Interviewer: The target is a DUF1893 domain-containing protein from Oscillospiraceae: MTDAQLHELLKDNGYTLAVLKGDQVVFHSQERGLKPLYQLYRQQPELLRDSVIADKVTGKAAAVLAVLGGAKEVYSDLISEHAFQVLESGGVKTRYGGKAPYIINRTKTGMCPMETLVMDAASPEEGAARLIEFFEGLKEKQNGTEKNERH

The starting nanobody is: EVQLVESGGGLVQPGGSLRLSCAASGFTEDLYYAAWFRQAPGKEREGVSGIIIFNGLTYYADSVKGRFTISSDNAKNTVYLQMNSLRPEDTAVYYCARDPNFDGYDYEADEFDYWGKGTLVTVSS

Folding the sequences together gives this model.
């Protein structure tokens, strides 16, 4: 699929993320943020291997997951410079509508939280380790496991 | 009834201090992202500060760095904005916003699921 087709795929379906193999959508989400891609990476990593990822906004954290997941191509409506460098260094074909110095947070007061979390990671592997630690900690709090153990 | 209720606004002299509070009630989901916005007369609403409750990561607009401090009391489900060294240009209605999702993108910068009604801060002699 061309850049224009991937852009229209996202726009026409309201997707924030789509993962393709052989021009077939094998995963999609309308959910904002990194969580859908992170869950795919952890729970169904085989869907990322040799895939084309169409993403509305790609920051460094998403790029780390794309590289380690073995994606062959990423198309982004908006990509951060940090994400672009991770994808290029990882040999992932990269296409985008626009590029920014970093992905801004929702108050426009700095980098988005995921960009901040992995900004200083020395490698994709370190970046992924930080994301795993973060999301596993969040999962434990949402499941109430610590509350039950303390009562 | 899901509610965010701001309090602590008022009239203060330049150089003074105020502490804003935002109490959340009626929520059935965890709201990990909290933020303060402000809107001065004739201006667009702007982000002031944010906090990721889960890990304590904080953000500040350049215009308030070193003067304002965001914090949370999770036991009270309340977020605070301590405002010191107030200036006339800090005069605005201050709004609390909260969201379960803390990933932000440029074109989604002020799309929070929940908003308070606002509290007025006037900095004037």
């Amino acid at each position: 699929m061309t850049d224009a087709q991937l852009h229209e795929l996202l726009k026409d379906n309201g997707y924030t993320l789509a993962v393709l193999k052989g021009d077939q959508v094998v995963f999609h989400s309308q959910e904002r943020g990194l969580k859908p891609l992170y869950q795919l990476y952890r729970q169904q990593p085989e869907l990322l291997r040799d895939s084309v990822i169409a993403d509305k906004v790609t920051g460094k954290a998403a790029a780390v997951l794309a590289v380690l997941g073995g994606a062959k191509e990423v198309y982004s409506d908006l990509i951060s410079e940090h994400a672009f460098q991770v994808l290029e260094s990882g040999g992932v074909k990269t296409r985008y509508g626009g590029k920014a110095p970093y992905i801004i947070n929702r108050t426009k007061t700095g980098m988005c939280p995921m960009e901040t979390l992995v900004m200083d990671a020395a490698s994709p592997e370190e970046g992924a380790a930080r994301l795993i630690e973060f999301f596993e900690g969040l999962k434990e709090k949402q499941n109430g496991t610590e509350k039950n153990e303390r009562h | 009834e899901v509610q965010l209720v701001e309090s602590g606004g008022g009239l203060v002299q330049p150089g003074g201090s105020l502490r804003l509070s935002c109490a959340a009630s009626g929520f059935t989901e965890d709201l990990y992202y909290a933020a303060w916005f402000r809107q001065a007369p004739g201006k667009e609403r702007e982000g002031v500060s944010g906090i990721i409750i889960f890990n304590g990561l904080t953000y500040y607009a350049d215009s308030v760095k070193g003067r304002f401090t965001i914090s949370s009391d999770n036991a009270k489900n309340t977020v605070y904005l301590q405002m010191n060294s107030l200036r006339p240009e800090d005069t605005a209605v201050y709004y609390c916003a909260r969201d379960p999702n803390f990933d932000g993108y440029d074109y989604e910068a002020d799309e929070f699921d929940y908003w308070g009604k606002g509290t007025l801060v006037t900095v004037s002699s």

Designer: All structures and outcomes here are computed, and none comes from a measurement.

Interviewer: Numbering sequentially along each chain, what does D113E do in the binder's CDR3?

Designer: It is expected to bind about as well as the starting design, which remains the reference. D113 forms a salt bridge with target R32, while the longer glutamate finds no steady partner. Binder D99 and E111 also lose bonds to R32, so these links appear dispensable here.

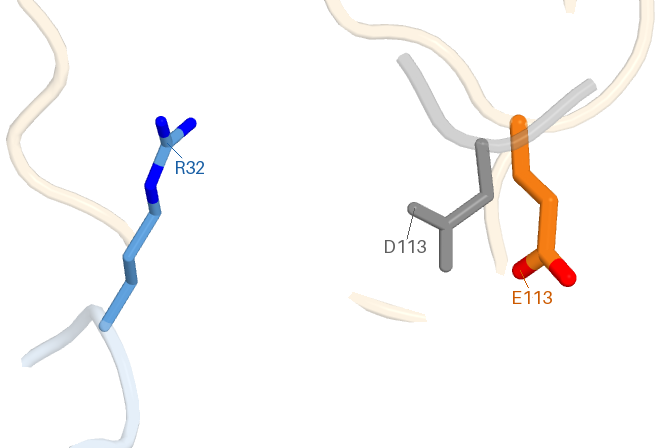
D113E near target R32, with the old side chain gray, the new one orange and target residues blue. Throughout, dashed lines are the polar contacts of just the one model drawn; the text goes by what most predictions agree on, which may be fewer bonds.

Interviewer: What about F102P, also in CDR3?

Designer: This mutant is expected to be a stronger binder and becomes the reference. Proline gives up phenylalanine's contact with target M114 but still rests against helical F134 and L138. Binder Y33 now reaches target P113, and binder D106 reaches target K108. A compact nonpolar ring may suit this patch while stiffening the loop.

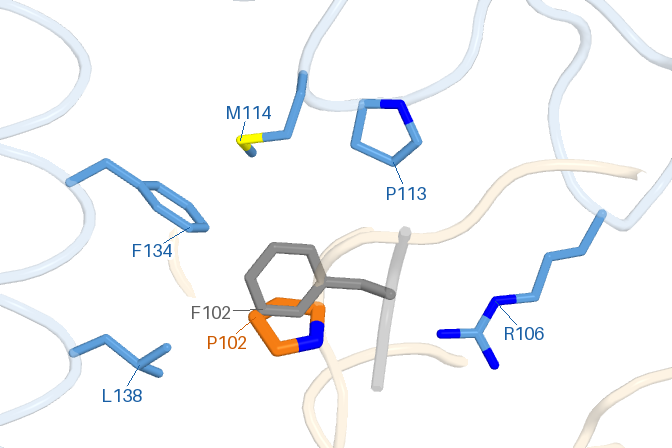
F102P with target M114, F134 and L138.

Interviewer: And N101K, next door?

Designer: A weaker binder is expected. Asparagine hydrogen-bonds to the backbone of target R32, and its own backbone bonds to target R106. Lysine loses both bonds, lies against R32 and brings a positive charge close to R106, which probably repels it.

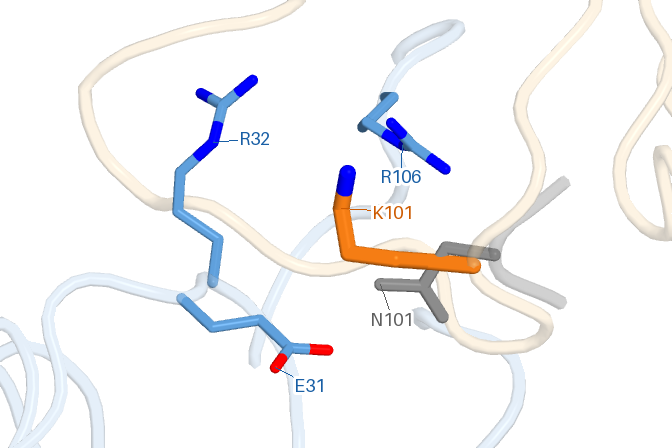
N101K with target E31, R32 and R106.

Interviewer: How does F112M fare, further along CDR3?

Designer: It is expected to be a much weaker binder. Phenylalanine lies against the target's loop at R106 and T107, whereas methionine touches only R106. The backbones of binder N101 and D103 also lose their hydrogen bonds to R106. The rigid ring may brace that arrangement in a way a flexible chain cannot.

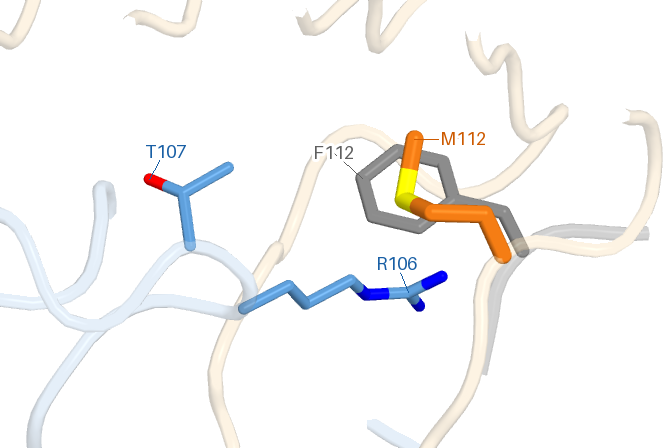
F112M with target R106 and T107.

Interviewer: What happens with P102N?

Designer: We expect a much weaker binder. Asparagine keeps target L138 but loses F134, and binder D103 and D106 lose backbone hydrogen bonds to the target. Since phenylalanine and proline both do better, this spot seems to need a nonpolar side chain.

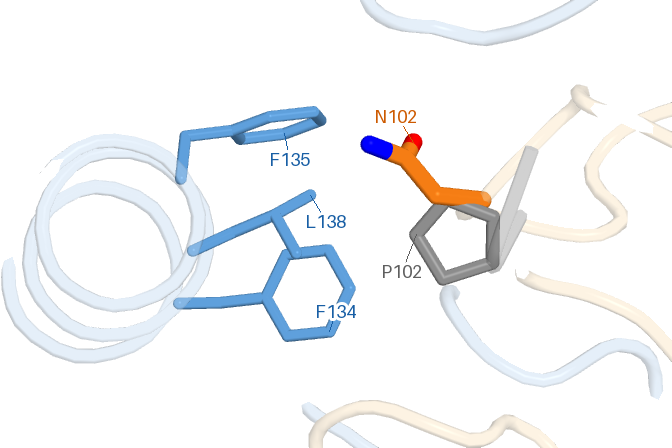
P102N with target F134, F135 and L138.

Interviewer: And D99Y, near the start of CDR3?

Designer: This mutant is expected to be a far weaker binder. Aspartate sits against target R106 and forms a salt bridge with it. Tyrosine removes the charge and adds bulk, and either could matter, but the mutant cannot be placed reliably on the target, so its contacts are unknown.

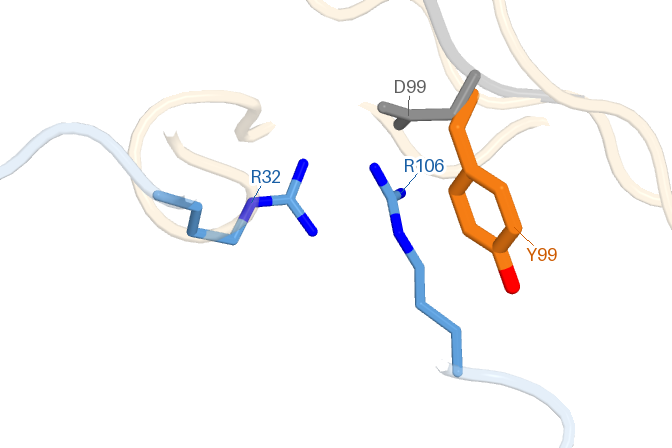
D99Y laid onto the reference's pose, with target R32 and R106.

Interviewer: Over in CDR2, what does F54V do?

Designer: It is expected to be a stronger binder, and it joins F102P in the reference. Phenylalanine spreads across target F134, G137, L138 and K141, while valine touches just hydrophobic F134 and L138. Binder Y32 gains a hydrogen bond to the backbone of L138, suggesting that the smaller group lets neighboring loops settle against this helix.

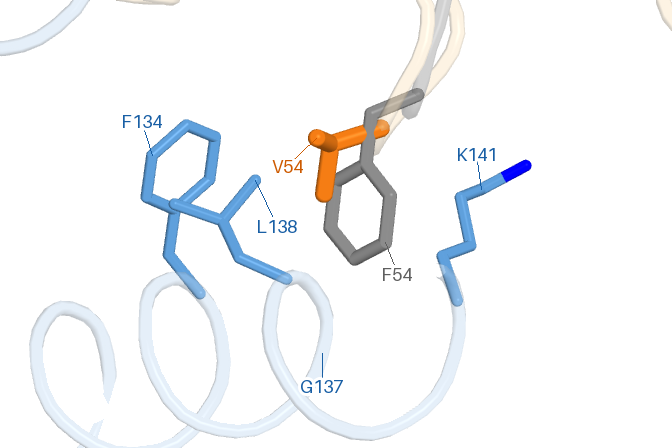
F54V with target F134, G137, L138 and K141.

Interviewer: Back in CDR3, what about G104A?

Designer: The expectation is a weaker binder. Glycine only grazes the target around I104 to R106, C112 and P113. Alanine presses on R106, and although some contacts appear nearby, binder D103 loses its backbone hydrogen bond to that arginine. Even a methyl group may disturb the loop's fit.

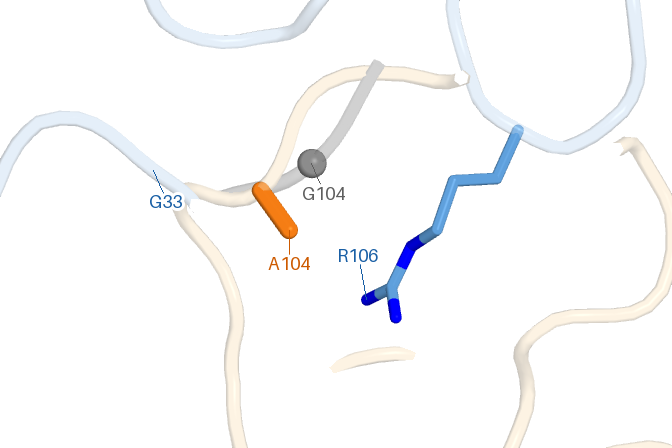
G104A with target G33 and R106.

Interviewer: And Y105S, beside it?

Designer: This replacement is expected to give a stronger binder, so the reference takes it on. Tyrosine contacts target R32, G33, V57 and I103, whereas serine makes a backbone-to-backbone hydrogen bond with G33. Binder D106 leaves target I104 and K108 for T16, R32 and a hydrogen bond to the G33 backbone. Removing the ring apparently lets the loop sit differently.

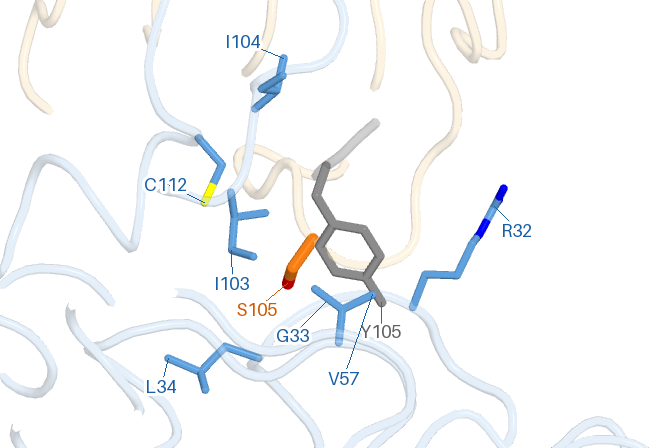
Y105S with target R32, G33, V57 and I103.

Interviewer: What comes of A109G, also in CDR3?

Designer: It is expected to be a weaker binder. Alanine touches target K108, while glycine instead bonds through its backbone to target R32. Binder S105 loses its bond to target G33, and binder D106 returns to target I104 and K108. Added flexibility may undo the arrangement that came with serine.

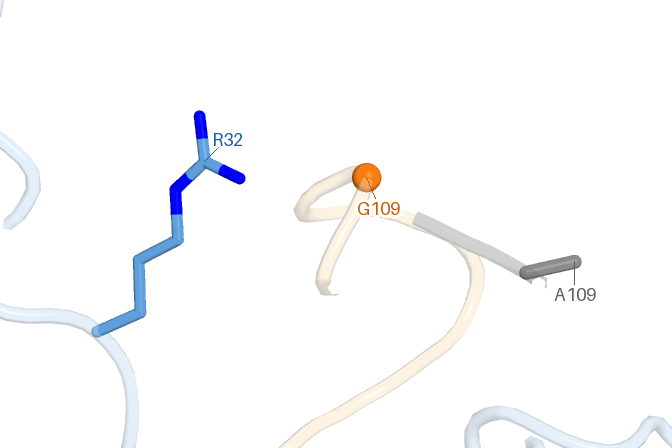
A109G with target R32, the old binder laid onto the new pose.

Interviewer: How about D106Q in the same loop?

Designer: Here a weaker binder is expected. Aspartate nestles against target T16, R32 and V57, hydrogen-bonding to the backbones of G33 and V57. Glutamine moves to target I104 and K108, and binder S105 lets go of G33. Binder D99 and D113 regain salt bridges to R32 without making up the loss. The short carboxylate probably fits this site more closely.

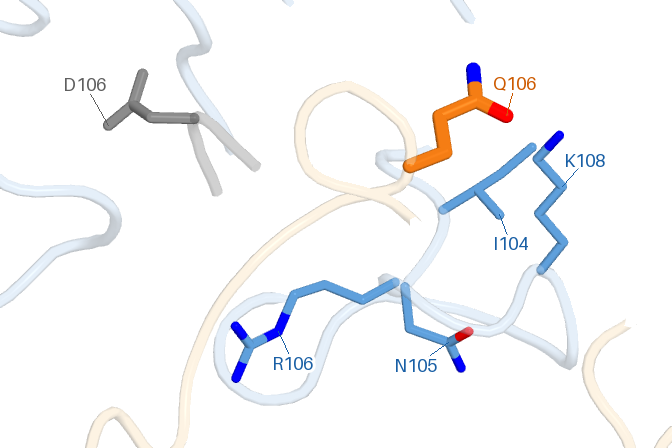
D106Q with target I104 and K108, the old binder laid onto the new pose.

Interviewer: What does Y107F do, one position along?

Designer: It is expected to be a much weaker binder. Tyrosine rests against target R32 and R106, and the phenylalanine mutant has no dependable position on the target. Only the hydroxyl differs, but no hydrogen bond to the target is seen for it, so the contacts leave this result unexplained.

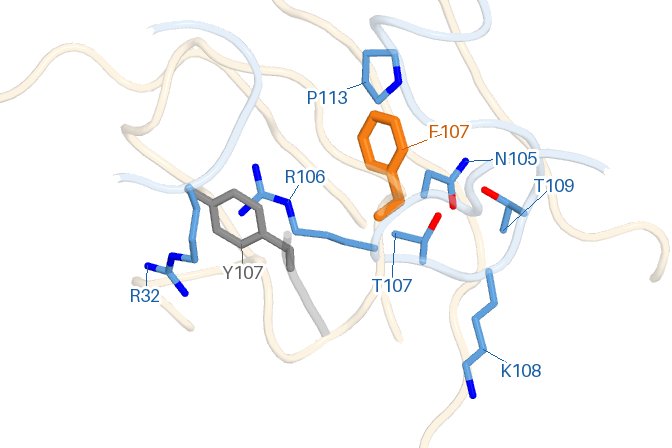
Y107F laid onto the reference's pose, with target R32 and R106.

Interviewer: And Y107E?

Designer: Again, we expect a far weaker binder. Glutamate might seem suited to the target's arginines, yet it makes no lasting contact, and binder Y32 and S105 lose hydrogen bonds to the target. Together with phenylalanine, this suggests that both ring and hydroxyl matter.

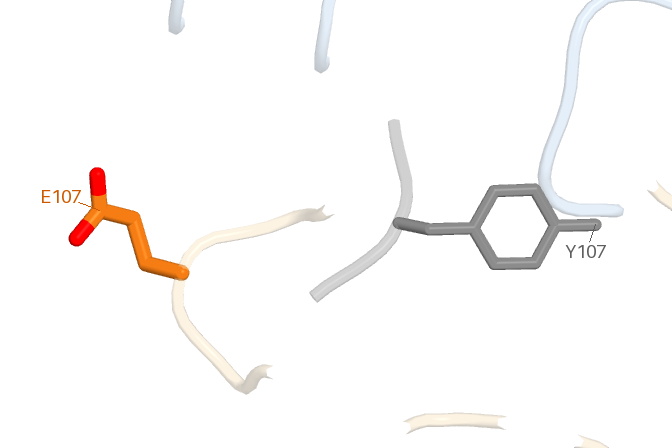
Y107E, the old binder laid onto the new pose, with no target residue close enough to draw.

Interviewer: What about F112Y?

Designer: A much weaker binder is expected. Tyrosine touches target R106 and T107 just as phenylalanine does, so those contacts do not explain it. Elsewhere, links to target R32 appear, but binder N101 loses its bond to R106, and binder Y32 and Y33 lose links to target L138 and P113. With methionine also faring poorly, the site may need a plain aromatic ring.

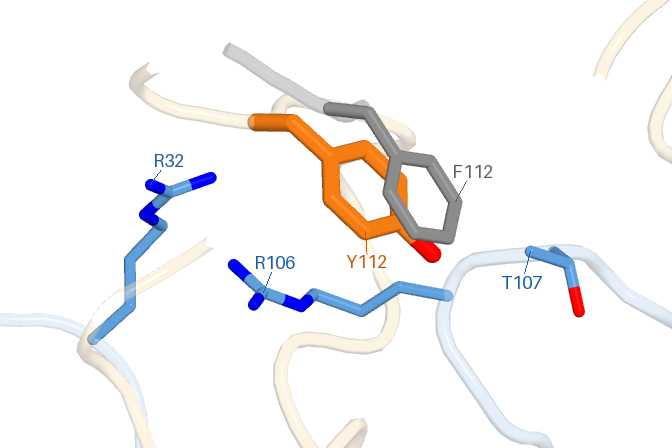
F112Y with target R32, R106 and T107.

Interviewer: And D106F?

Designer: This mutant is expected to be a far weaker binder, and where it would sit is uncertain. Phenylalanine cannot reproduce aspartate's side-chain hydrogen bonding near target G33 and V57. As with glutamine, a larger residue probably fits poorly.

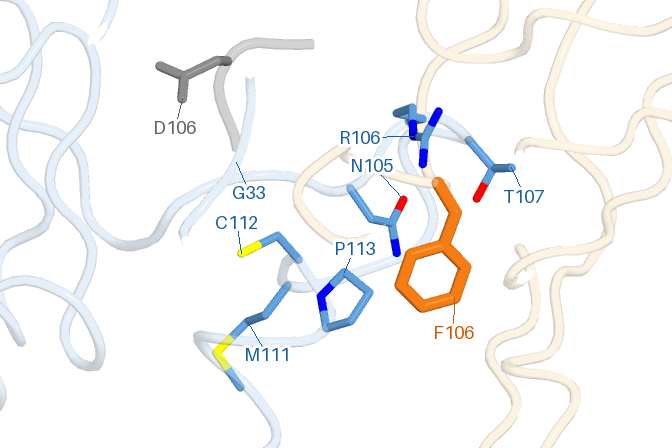
D106F laid onto the reference's pose, with target G33, N105, R106 and T107.

Interviewer: Which design comes out best overall?

Designer: The one carrying F54V/F102P/Y105S, which is expected to be a much stronger binder than the start and has a confidently modelled interface: EVQLVESGGGLVQPGGSLRLSCAASGFTEDLYYAAWFRQAPGKEREGVSGIIIVNGLTYYADSVKGRFTISSDNAKNTVYLQMNSLRPEDTAVYYCARDPNPDGSDYEADEFDYWGKGTLVTVSS

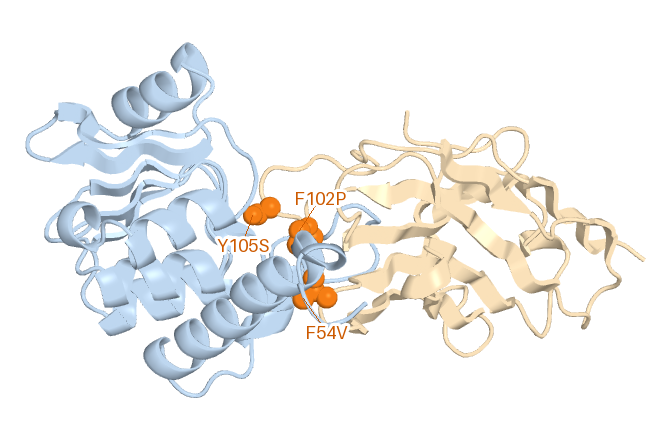
The final complex, target pale blue and binder pale orange, with side chains that differ from the start as orange spheres.

Interviewer: What does this target want from a binder?

Designer: The predictions favor surrounding target R106 with an aspartate at binder 99, a tyrosine at 107 and a phenylalanine at 112, supported by backbone hydrogen bonds from N101 and D103. Against target F134 and L138, they favor compact nonpolar residues, valine at binder 54 and proline at 102. Near target G33, they favor a small serine at binder 105 and a short aspartate at 106, with G104 and A109 retained. Binder Y32, Y33, I52, L57 and Y59 supply further contacts around target P113, T116 and L138, though none is tested by replacement.

The predictions argue against positive charge at binder 101, a polar residue like asparagine at 102, added bulk at 99, 104 or 106, and even conservative changes at 107 or 112. Extra salt bridges to target R32 bring no evident benefit, and each favorable replacement trades a large aromatic ring for a smaller side chain that seems to let its neighbors fit better.